Changing a minibinder against a Lysobacter phosphatidylethanolamine-binding protein

The target is a phosphatidylethanolamine-binding protein from Lysobacter: MKSLSRLALPLSLLLLSPLAHAADFVLESIDIHEGDRISIRHAYPELGCKGGNLAPMLMWRNPPAGTRSFAVTVQDLDAPGSNGAWNWIVVNLPAGTTELKEGAAGLPPGAVQTFNDYGRPGYGGPCSLPGKTHRYEFSVWALKSAKLKIDAKANAALAAFMIKGDALGQAKITATYSR

The starting design is a helical minibinder of 72 residues: DEVYEFFKIAIEQLEEAYERGDEDYIEEGQELLRSYLTDPDFLRRLSSSEKELVREFSKEIQEFIEEYRRAQ

Structure prediction before any mutation:
């Protein structure tokens, strides 16, 4: 009787291939942080608010492949009503753009800032109702078009709708303000 | 003229949304238009010619919504 020796190969040698994944599209800031209260230096200076109205610095990395331009928006998620929710709209930032400096200093050529929902050009900071905490969504949008037909007088809500329709991706920080 | 351009562009974007079949984007565009068409402060400030334009656009929007619902 010949005994058959079993060659038991250990079936545990699975090659752990690293899953290939794209790095996440990320929005970062030294001025505002996820879930934190926005400093008064970035809040609105009127309507009973006494802020500095300084746009926070924003920087982003790892946009989706095919990005041809960027937009930046700030939305008051808790604003009452339907038409008065957009604190800032910037569009037509070139595909090489990786940051907006504090105060939106030195915007690249071709970039457009609309009127905000305070009826002023550019950034209008948080000014929540007294005794209320509002959430403000700071977003960068990676767009598939190199340019959207949006000018400085464009309606902010319509501009935001057009941005969303052209977006390949969104990265955001949600922060709060109260007074 | 700003009222005409706003509704013209908004309806064009909504038409493109319908053509793509992007239901979430369609709903957002409908809500955008509805918010202005039902805003008493916006409506109060229109000139007589602007009120006529908004009435015509409201009819056009309603026709799009009904067509979309029938296609469901």
């Amino acid at each position: 009787m010949k005994s058959l020796s079993r060659l038991a190969l250990p079936l545990s040698l699975l090659l752990l291939s690293p899953l290939a994944h794209a790095a996440d599209f990320v929005l970062e800031s030294i001025d505002i942080h996820e879930g934190d209260r926005i400093s008064i230096r970035h809040a609105y200076p009127e309507l009973g608010c006494k802020g500095g109205n300084l746009a926070p610095m924003l920087m982003w990395r790892n946009p989706p492949a095919g990005t041809r331009s960027f937009a930046v928006t700030v939305q008051d998620l808790d604003a009452p009503g339907s038409n008065g929710a957009w604190n800032w709209i910037v569009v037509n930032l070139p595909a090489g753009t990786t940051e907006l400096k504090e105060g939106a200093a030195g915007l690249p050529p071709g970039a457009v800032q609309t009127f905000n929902d305070y009826g002023r050009p550019g950034y209008g900071g948080p000014c929540s109702l007294p005794g209320k905490t509002h959430r403000y969504e700071f977003s960068v949008w990676a767009l598939k078009s190199a340019k959207l037909k949006i000018d400085a007088k464009a309606n902010a809500a319509l501009a935001a709708f057009m941005i969303k329709g052209d977006a390949l991706g969104q990265a955001k920080i949600t922060a709060t303000y109260s007074r | 003229d700003e009222v005409y351009e706003f509704f013209k562009i908004a309806i064009e974007q909504l038409e493109e949304a319908y053509e793509r079949g992007d239901e979430d984007y369609i709903e957002e565009g409908q809500e955008l238009l509805r918010s202005y068409l039902t805003d008493p402060d916006f409506l109060r400030r229109l000139s007589s010619s602007e009120k006529e334009l908004v009435r015509e656009f409201s009819k056009e929007i309603q026709e799009f919504i009904e067509e979309y619902r029938r296609a469901q």

The site centers on a target helix bearing hydrophobic Ala157, Leu158, Phe161 and Met162, followed by Lys164 and Gly165. Nearby loops supply Ser82, Asn83, Asp151, Lys153, Ala154 and Asn155. Residues numbered 72 or below in what follows are the binder's. Every structure and binding effect here is predicted by computer, not measured. Each trial is made from, and compared with, the best design so far, called the template.

The binder's Ile9, in its first helix, rests against the target's Leu158 and Met162. Is the Ile9Ala variant predicted to bind more strongly? No, it appears to bind far more weakly, and no reliable bound arrangement emerges. Alanine is probably too short to cover those two hydrophobic side chains.

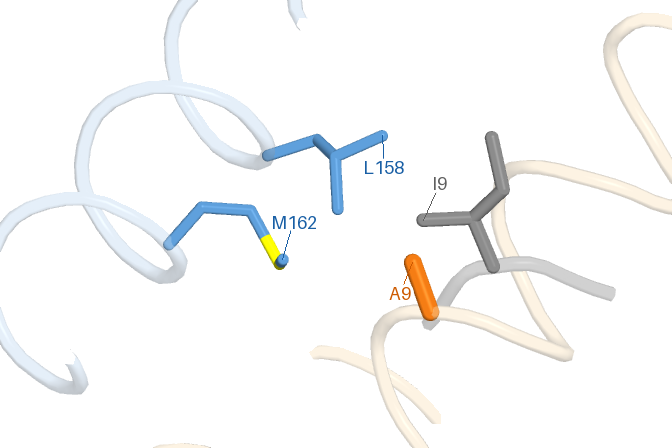
Ile9Ala beside Leu158 and Met162, with the old side chain gray, the new one orange and target residues blue. In every panel, a dashed line is a polar contact in that particular model; the discussion ignores those that don't recur across predictions.

Consider Ile9Ala together with Ala10Val and Tyr25Phe. Ile9 meets Leu158 and Met162, Ala10 grazes Leu158 and Phe161, and Tyr25 lies against Phe161 and Gly165 while hydrogen bonding to the Phe161 backbone. Does the set raise, lower or preserve predicted binding? It lowers it sharply, leaving the binder's placement uncertain. Shortening Ile9 could be enough to explain this, so the other changes cannot be judged.

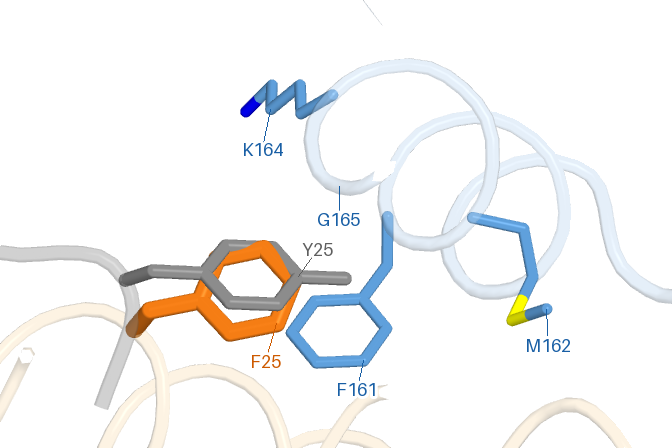
Tyr25Phe near the target's Phe161, Met162, Lys164 and Gly165.

Leu14, in the first helix, only brushes the target's Phe161. Is the computed effect of Leu14Val on affinity enhancing, neutral or detrimental? Enhancing, and this variant becomes the template. Val14 settles against Phe161, which suggests that a compact, branched side chain fits beside the ring better than the longer leucine.

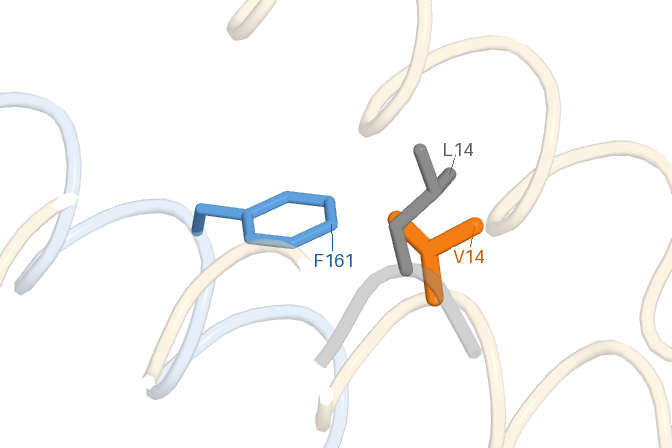
Leu14Val beside the target's Phe161.

Arg45 sits in the third helix and makes no lasting contact with the target. What is the expected affinity change for Arg45Leu? A decrease. Leucine makes no lasting contact either, so the interface offers no explanation.

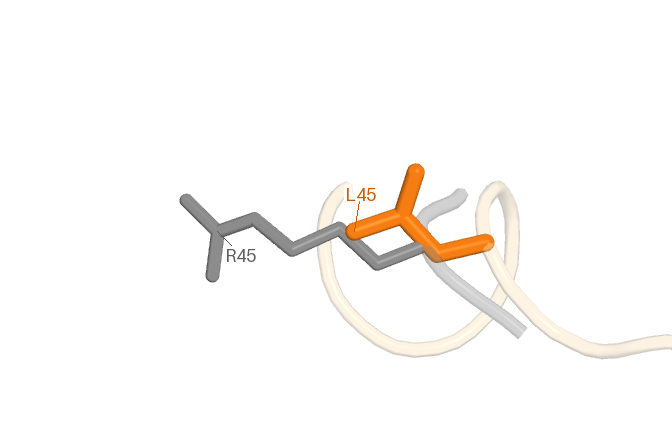
Arg45Leu, with no target residue close enough to draw.

Suppose Phe6Met, Gln13Lys and Arg45Leu are all present. In the template, Phe6 lies against the target's Asn155 and Leu158, Gln13 meets Phe161 and Met162, and Arg45 stands apart. Is this predicted to be a poorer binder? Yes, a much poorer one. Met6 keeps Asn155 but trades Leu158 for Ala154, while Lys13 keeps glutamine's partners. Less hydrophobic cover and a charge beside the nonpolar patch may both add to the cost of Arg45Leu.

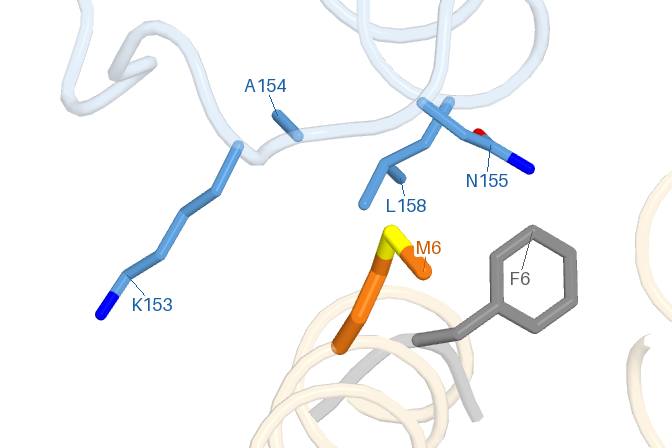
Phe6Met among the target's Lys153, Ala154, Asn155 and Leu158.

Phe6Met, Glu15Gln and Tyr25Met replace the ring on Asn155 and Leu158, a glutamate with no regular target partner, and the ring on Phe161 and Gly165. Is this variant predicted to bind more strongly? No, it appears far weaker, with no dependable docking position. Losing two aromatic side chains is a plausible cause, though the trial cannot apportion the blame.

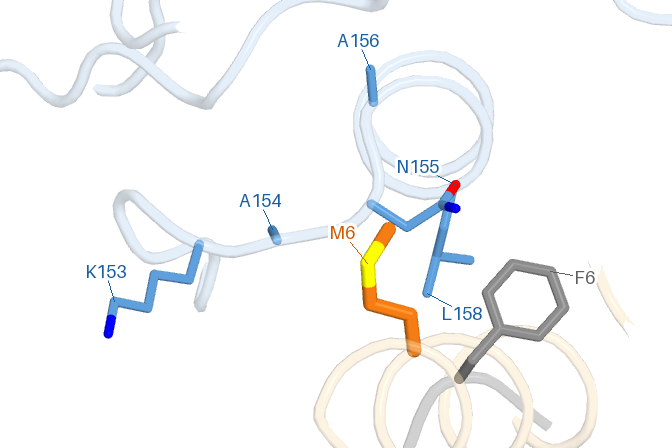
Phe6Met near the target's Asn155 and Leu158, with the variant laid onto the template's pose.

Consider Glu2Arg, Gln13Met and Tyr25Ile. Glu2 has no stable target contact, Gln13 touches Phe161 and Met162, and Tyr25 touches Phe161 and Gly165, with its hydrogen bond to the Phe161 backbone. Do they raise, lower or preserve modelled binding? They raise it, and all three join Val14 in the template.

Arg2 forms a salt bridge with the target's Asp151 and leans on Lys153. Met13 keeps glutamine's partners but offers them a flexible, nonpolar side chain, probably a better match. Ile25 gives up the hydrogen bond, retains Phe161 and Gly165, and adds Lys164. Any of these could contribute, and none can be credited alone.

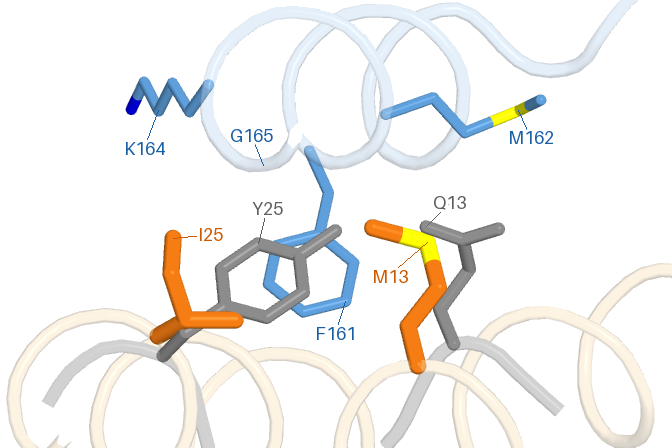
Tyr25Ile and Gln13Met against the target's Phe161, Met162, Lys164 and Gly165.

Tyr4 has no regular target partner, whereas Ile9 and Met13 together cover Leu158, Phe161 and Met162. Is the predicted effect of Tyr4Glu, Ile9Ala and Met13Lys enhancing, neutral or detrimental? Strongly detrimental, and no convincing complex emerges. Ile9Ala is already costly alone in the starting design, and a charge beside the same patch may compound it.

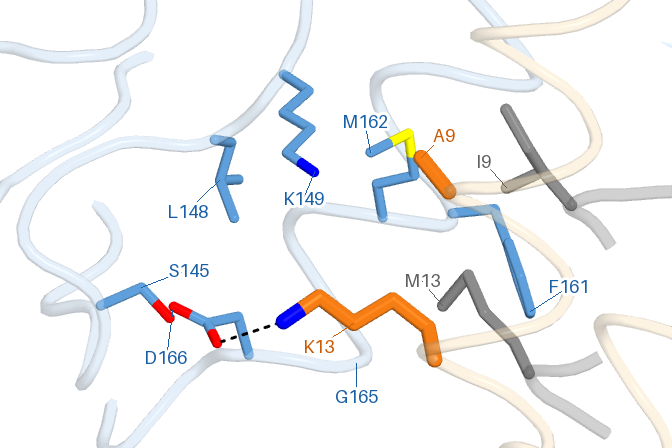
Met13Lys and Ile9Ala with target residues including Phe161, Met162, Gly165 and Asp166.

What affinity change is expected from Met13Lys alone, replacing the methionine on Phe161 and Met162? A large decrease. Lys13 still reaches both, and the binder's Arg20 even gains a hydrogen bond to the backbone of the target's Gly165. The likely problem is chemical: lysine's charged tip prefers water, and these nonpolar neighbors suit uncharged glutamine or methionine better.

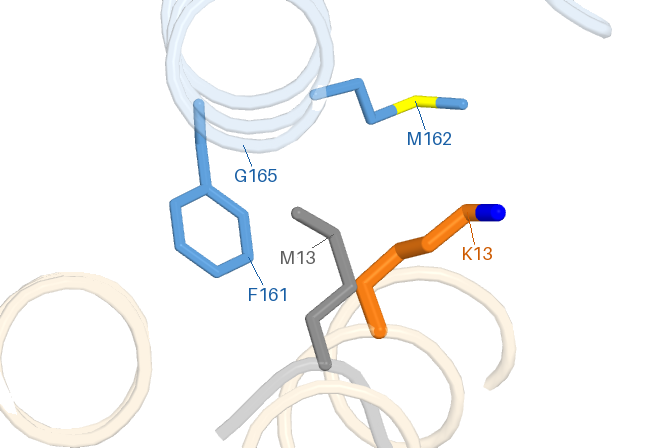
Met13Lys beside the target's Phe161, Met162 and Gly165.

Suppose Phe6Met, Met13Lys and Leu53Ile come together. Phe6 touches Asn155 and Leu158, Met13 touches Phe161 and Met162, and Leu53, in the fourth helix, has no persistent target contact. Is a poorer binder predicted? Yes, a far poorer one, without a trustworthy pose. Met13Lys could account for that by itself, so little is learned about Leu53Ile.

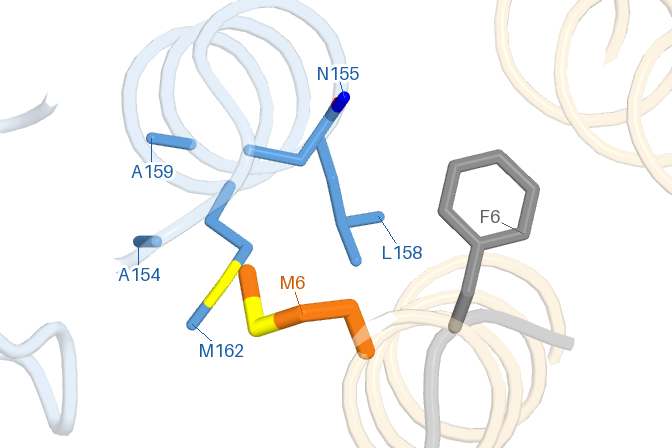
Phe6Met with the target's Ala154, Asn155, Leu158, Ala159 and Met162.

On its own, Phe6Met replaces just the ring lying against Asn155 and Leu158. Is this variant predicted to bind more strongly? No, it appears to bind far more weakly, and its position on the target is unresolved. Being hydrophobic seems insufficient here, perhaps because a flexible methionine cannot reproduce phenylalanine's broad, rigid face.

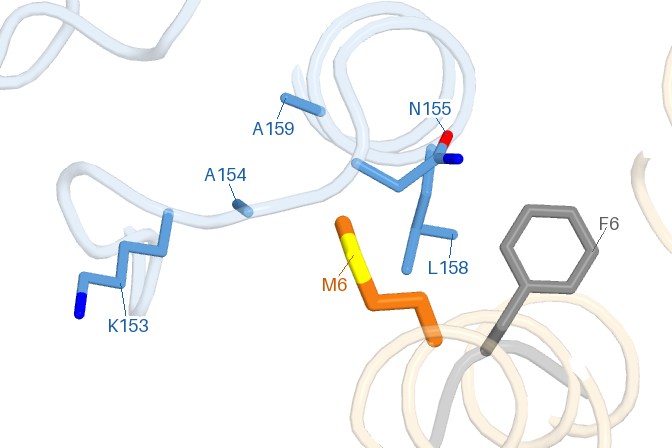
Phe6Met near the target's Ala154, Asn155 and Leu158, with the variant laid onto the template's pose.

Consider Phe6Met with Glu31Asp and Tyr36Phe. Phe6 meets Asn155 and Leu158, Glu31 has no lasting target contact, and Tyr36 rests on Asn83 while hydrogen bonding to Asn155. Is predicted binding raised, lowered or preserved? Lowered, by a lot.

Met6 now meets Ala154, Leu158 and Ala159, Asp31 grazes Asn83, and Phe36 lies against Asn155 and Leu158 without the hydrogen bond. Elsewhere Ala10 gains Phe161, but Arg2 loses its packing against Lys153, Ile9 loses Leu158 and Ile25 loses Gly165. Such scattered differences suggest that the whole binder shifts into a poorer fit.

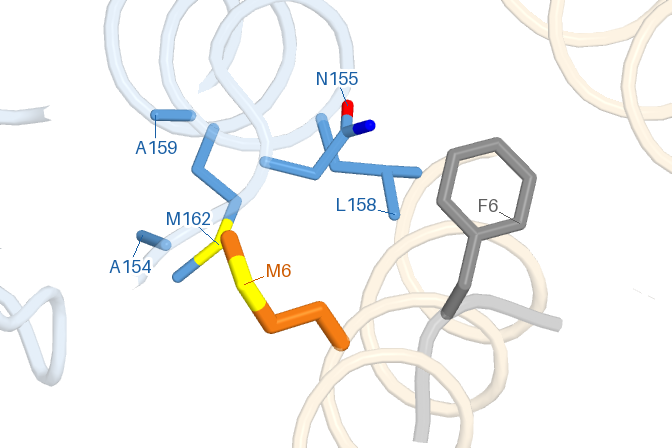
Phe6Met among target residues including Ala154, Leu158 and Ala159.

Met13Leu, Glu28Asp and Gly29Met all border the target's Phe161. Met13 touches it and Met162, Glu28 touches it and forms a salt bridge with Lys164, and Gly29 just skims it. Is their computed effect on affinity enhancing, neutral or detrimental? Severely detrimental, with no clear bound arrangement. Aspartate may be too short for the salt bridge, Met29 may crowd the ring, or leucine may fit poorly; the trial does not separate these.

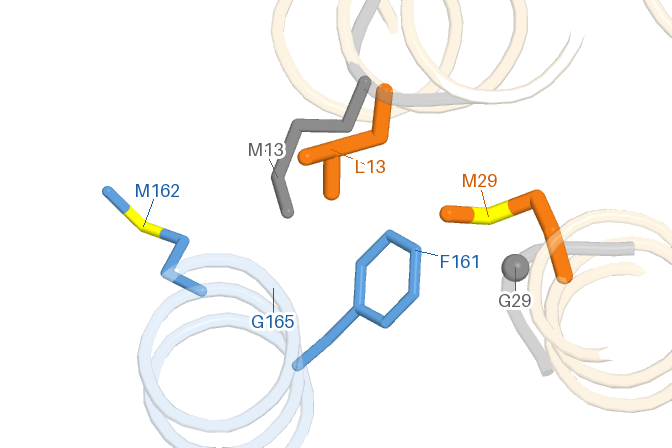
Met13Leu and Gly29Met near the target's Phe161, Met162 and Gly165, with the variant laid onto the template's pose.

Phe57, in the fourth helix, lies away from the target. What is the expected affinity change for Phe57Ala? A large decrease. Ala57 is also out of contact, so the interface does not explain it. The ring may support the binder's own fold.

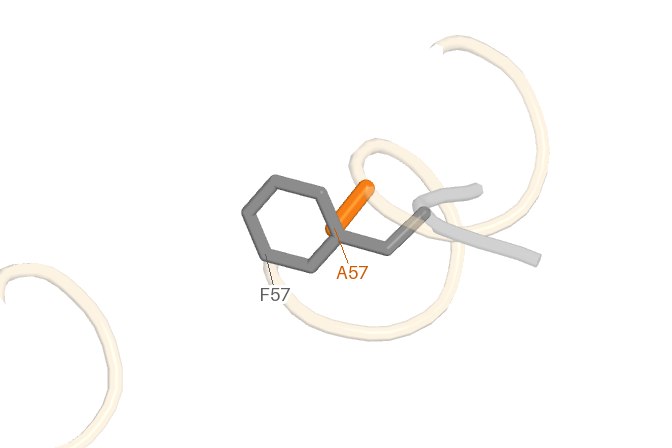
Phe57Ala, with no target residue close enough to draw.

Suppose Arg45Leu is made in the present template, where the arginine still has no regular target partner. Is the result predicted to be a poorer binder? Yes, and this time a much poorer one. Leu45 gains no partner either. An effect on the binder's charge or internal interactions is possible, but the contacts leave the cause open.

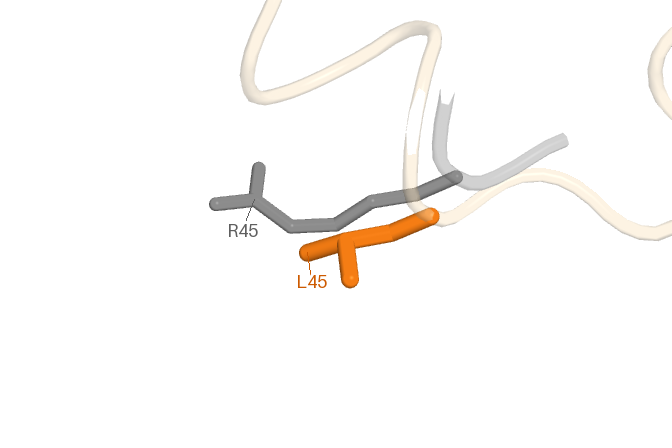
Arg45Leu, with no target residue near enough to appear.

Tyr36Phe removes only the hydroxyl from the second-helix residue that rests on Asn83 and hydrogen bonds to Asn155. Is this variant predicted to bind more strongly? No, it appears far weaker and cannot be placed with confidence. Since the ring remains, the hydrogen bond to this polar loop is probably what is missed.

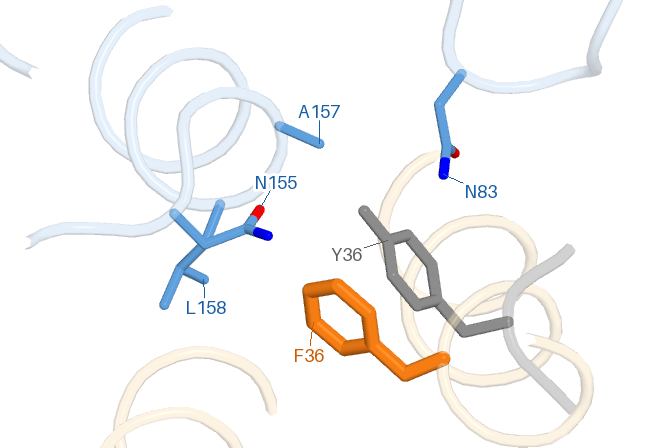
Tyr36Phe beside the target's Asn83, Asn155, Ala157 and Leu158.

Consider Leu32Val, where the template's leucine sits against the target's Ala157 and Phe161. Does it raise, lower or preserve modelled binding? It lowers it greatly, and no reliable complex results. Valine probably falls short of the target helix, and its branching near the backbone may suit the binder's second helix less well.

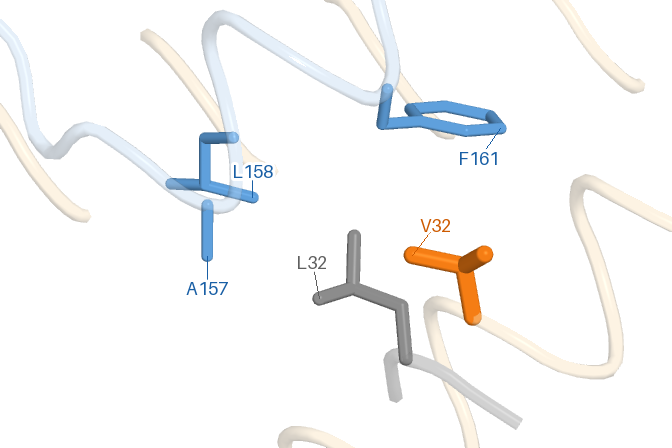
Leu32Val facing the target's Ala157, Leu158 and Phe161.

In this template, Val14 makes only glancing contact with Phe161. Is the predicted effect of Val14Ala enhancing, neutral or detrimental? Strongly detrimental, with the binder's placement left uncertain. So light a contact hardly explains the loss. With both leucine and alanine faring worse than valine, this position may need a particular size to keep the surrounding side chains in place.

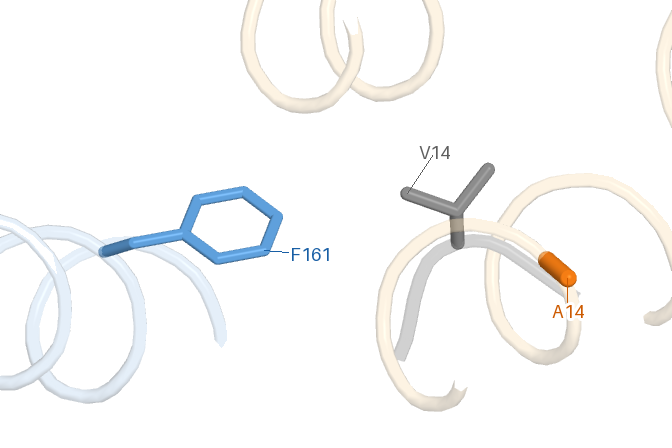
Val14Ala near the target's Phe161, with the variant laid onto the template's pose.

The best design carries Glu2Arg, Gln13Met, Leu14Val and Tyr25Ile. It is predicted to bind far better than the starting design, through a confidently modelled interface.

Its sequence is: DRVYEFFKIAIEMVEEAYERGDEDIIEEGQELLRSYLTDPDFLRRLSSSEKELVREFSKEIQEFIEEYRRAQ

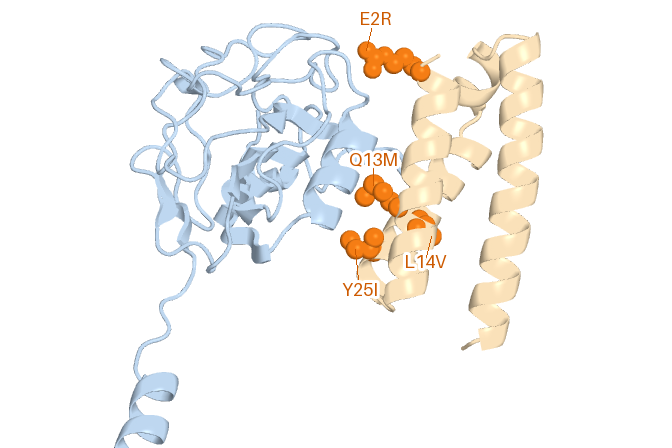
The final complex, with the target pale blue, the binder pale orange and side chains that differ from the start as orange spheres.

The predictions favor a binder that covers the target's Leu158, Phe161 and Met162 with closely fitted nonpolar side chains: an aromatic ring at position 6, isoleucine's bulk at 9, leucine's reach at 32 and a compact valine nearby at 14. Met13 and Ile25 on that patch, with Arg2 reaching the target's Asp151, are favored as a group. Around the edge, the predictions favor keeping Tyr36's hydroxyl for Asn155. Ser35 pairs with Asn83 and Glu28 with Lys164, though neither is tested alone.

They argue against shrinking the side chains at 9, 14 and 32, swapping the ring at 6 for methionine, or putting lysine at 13 beside the hydrophobic patch. They also favor keeping Arg45 and Phe57, even though both lie away from the target.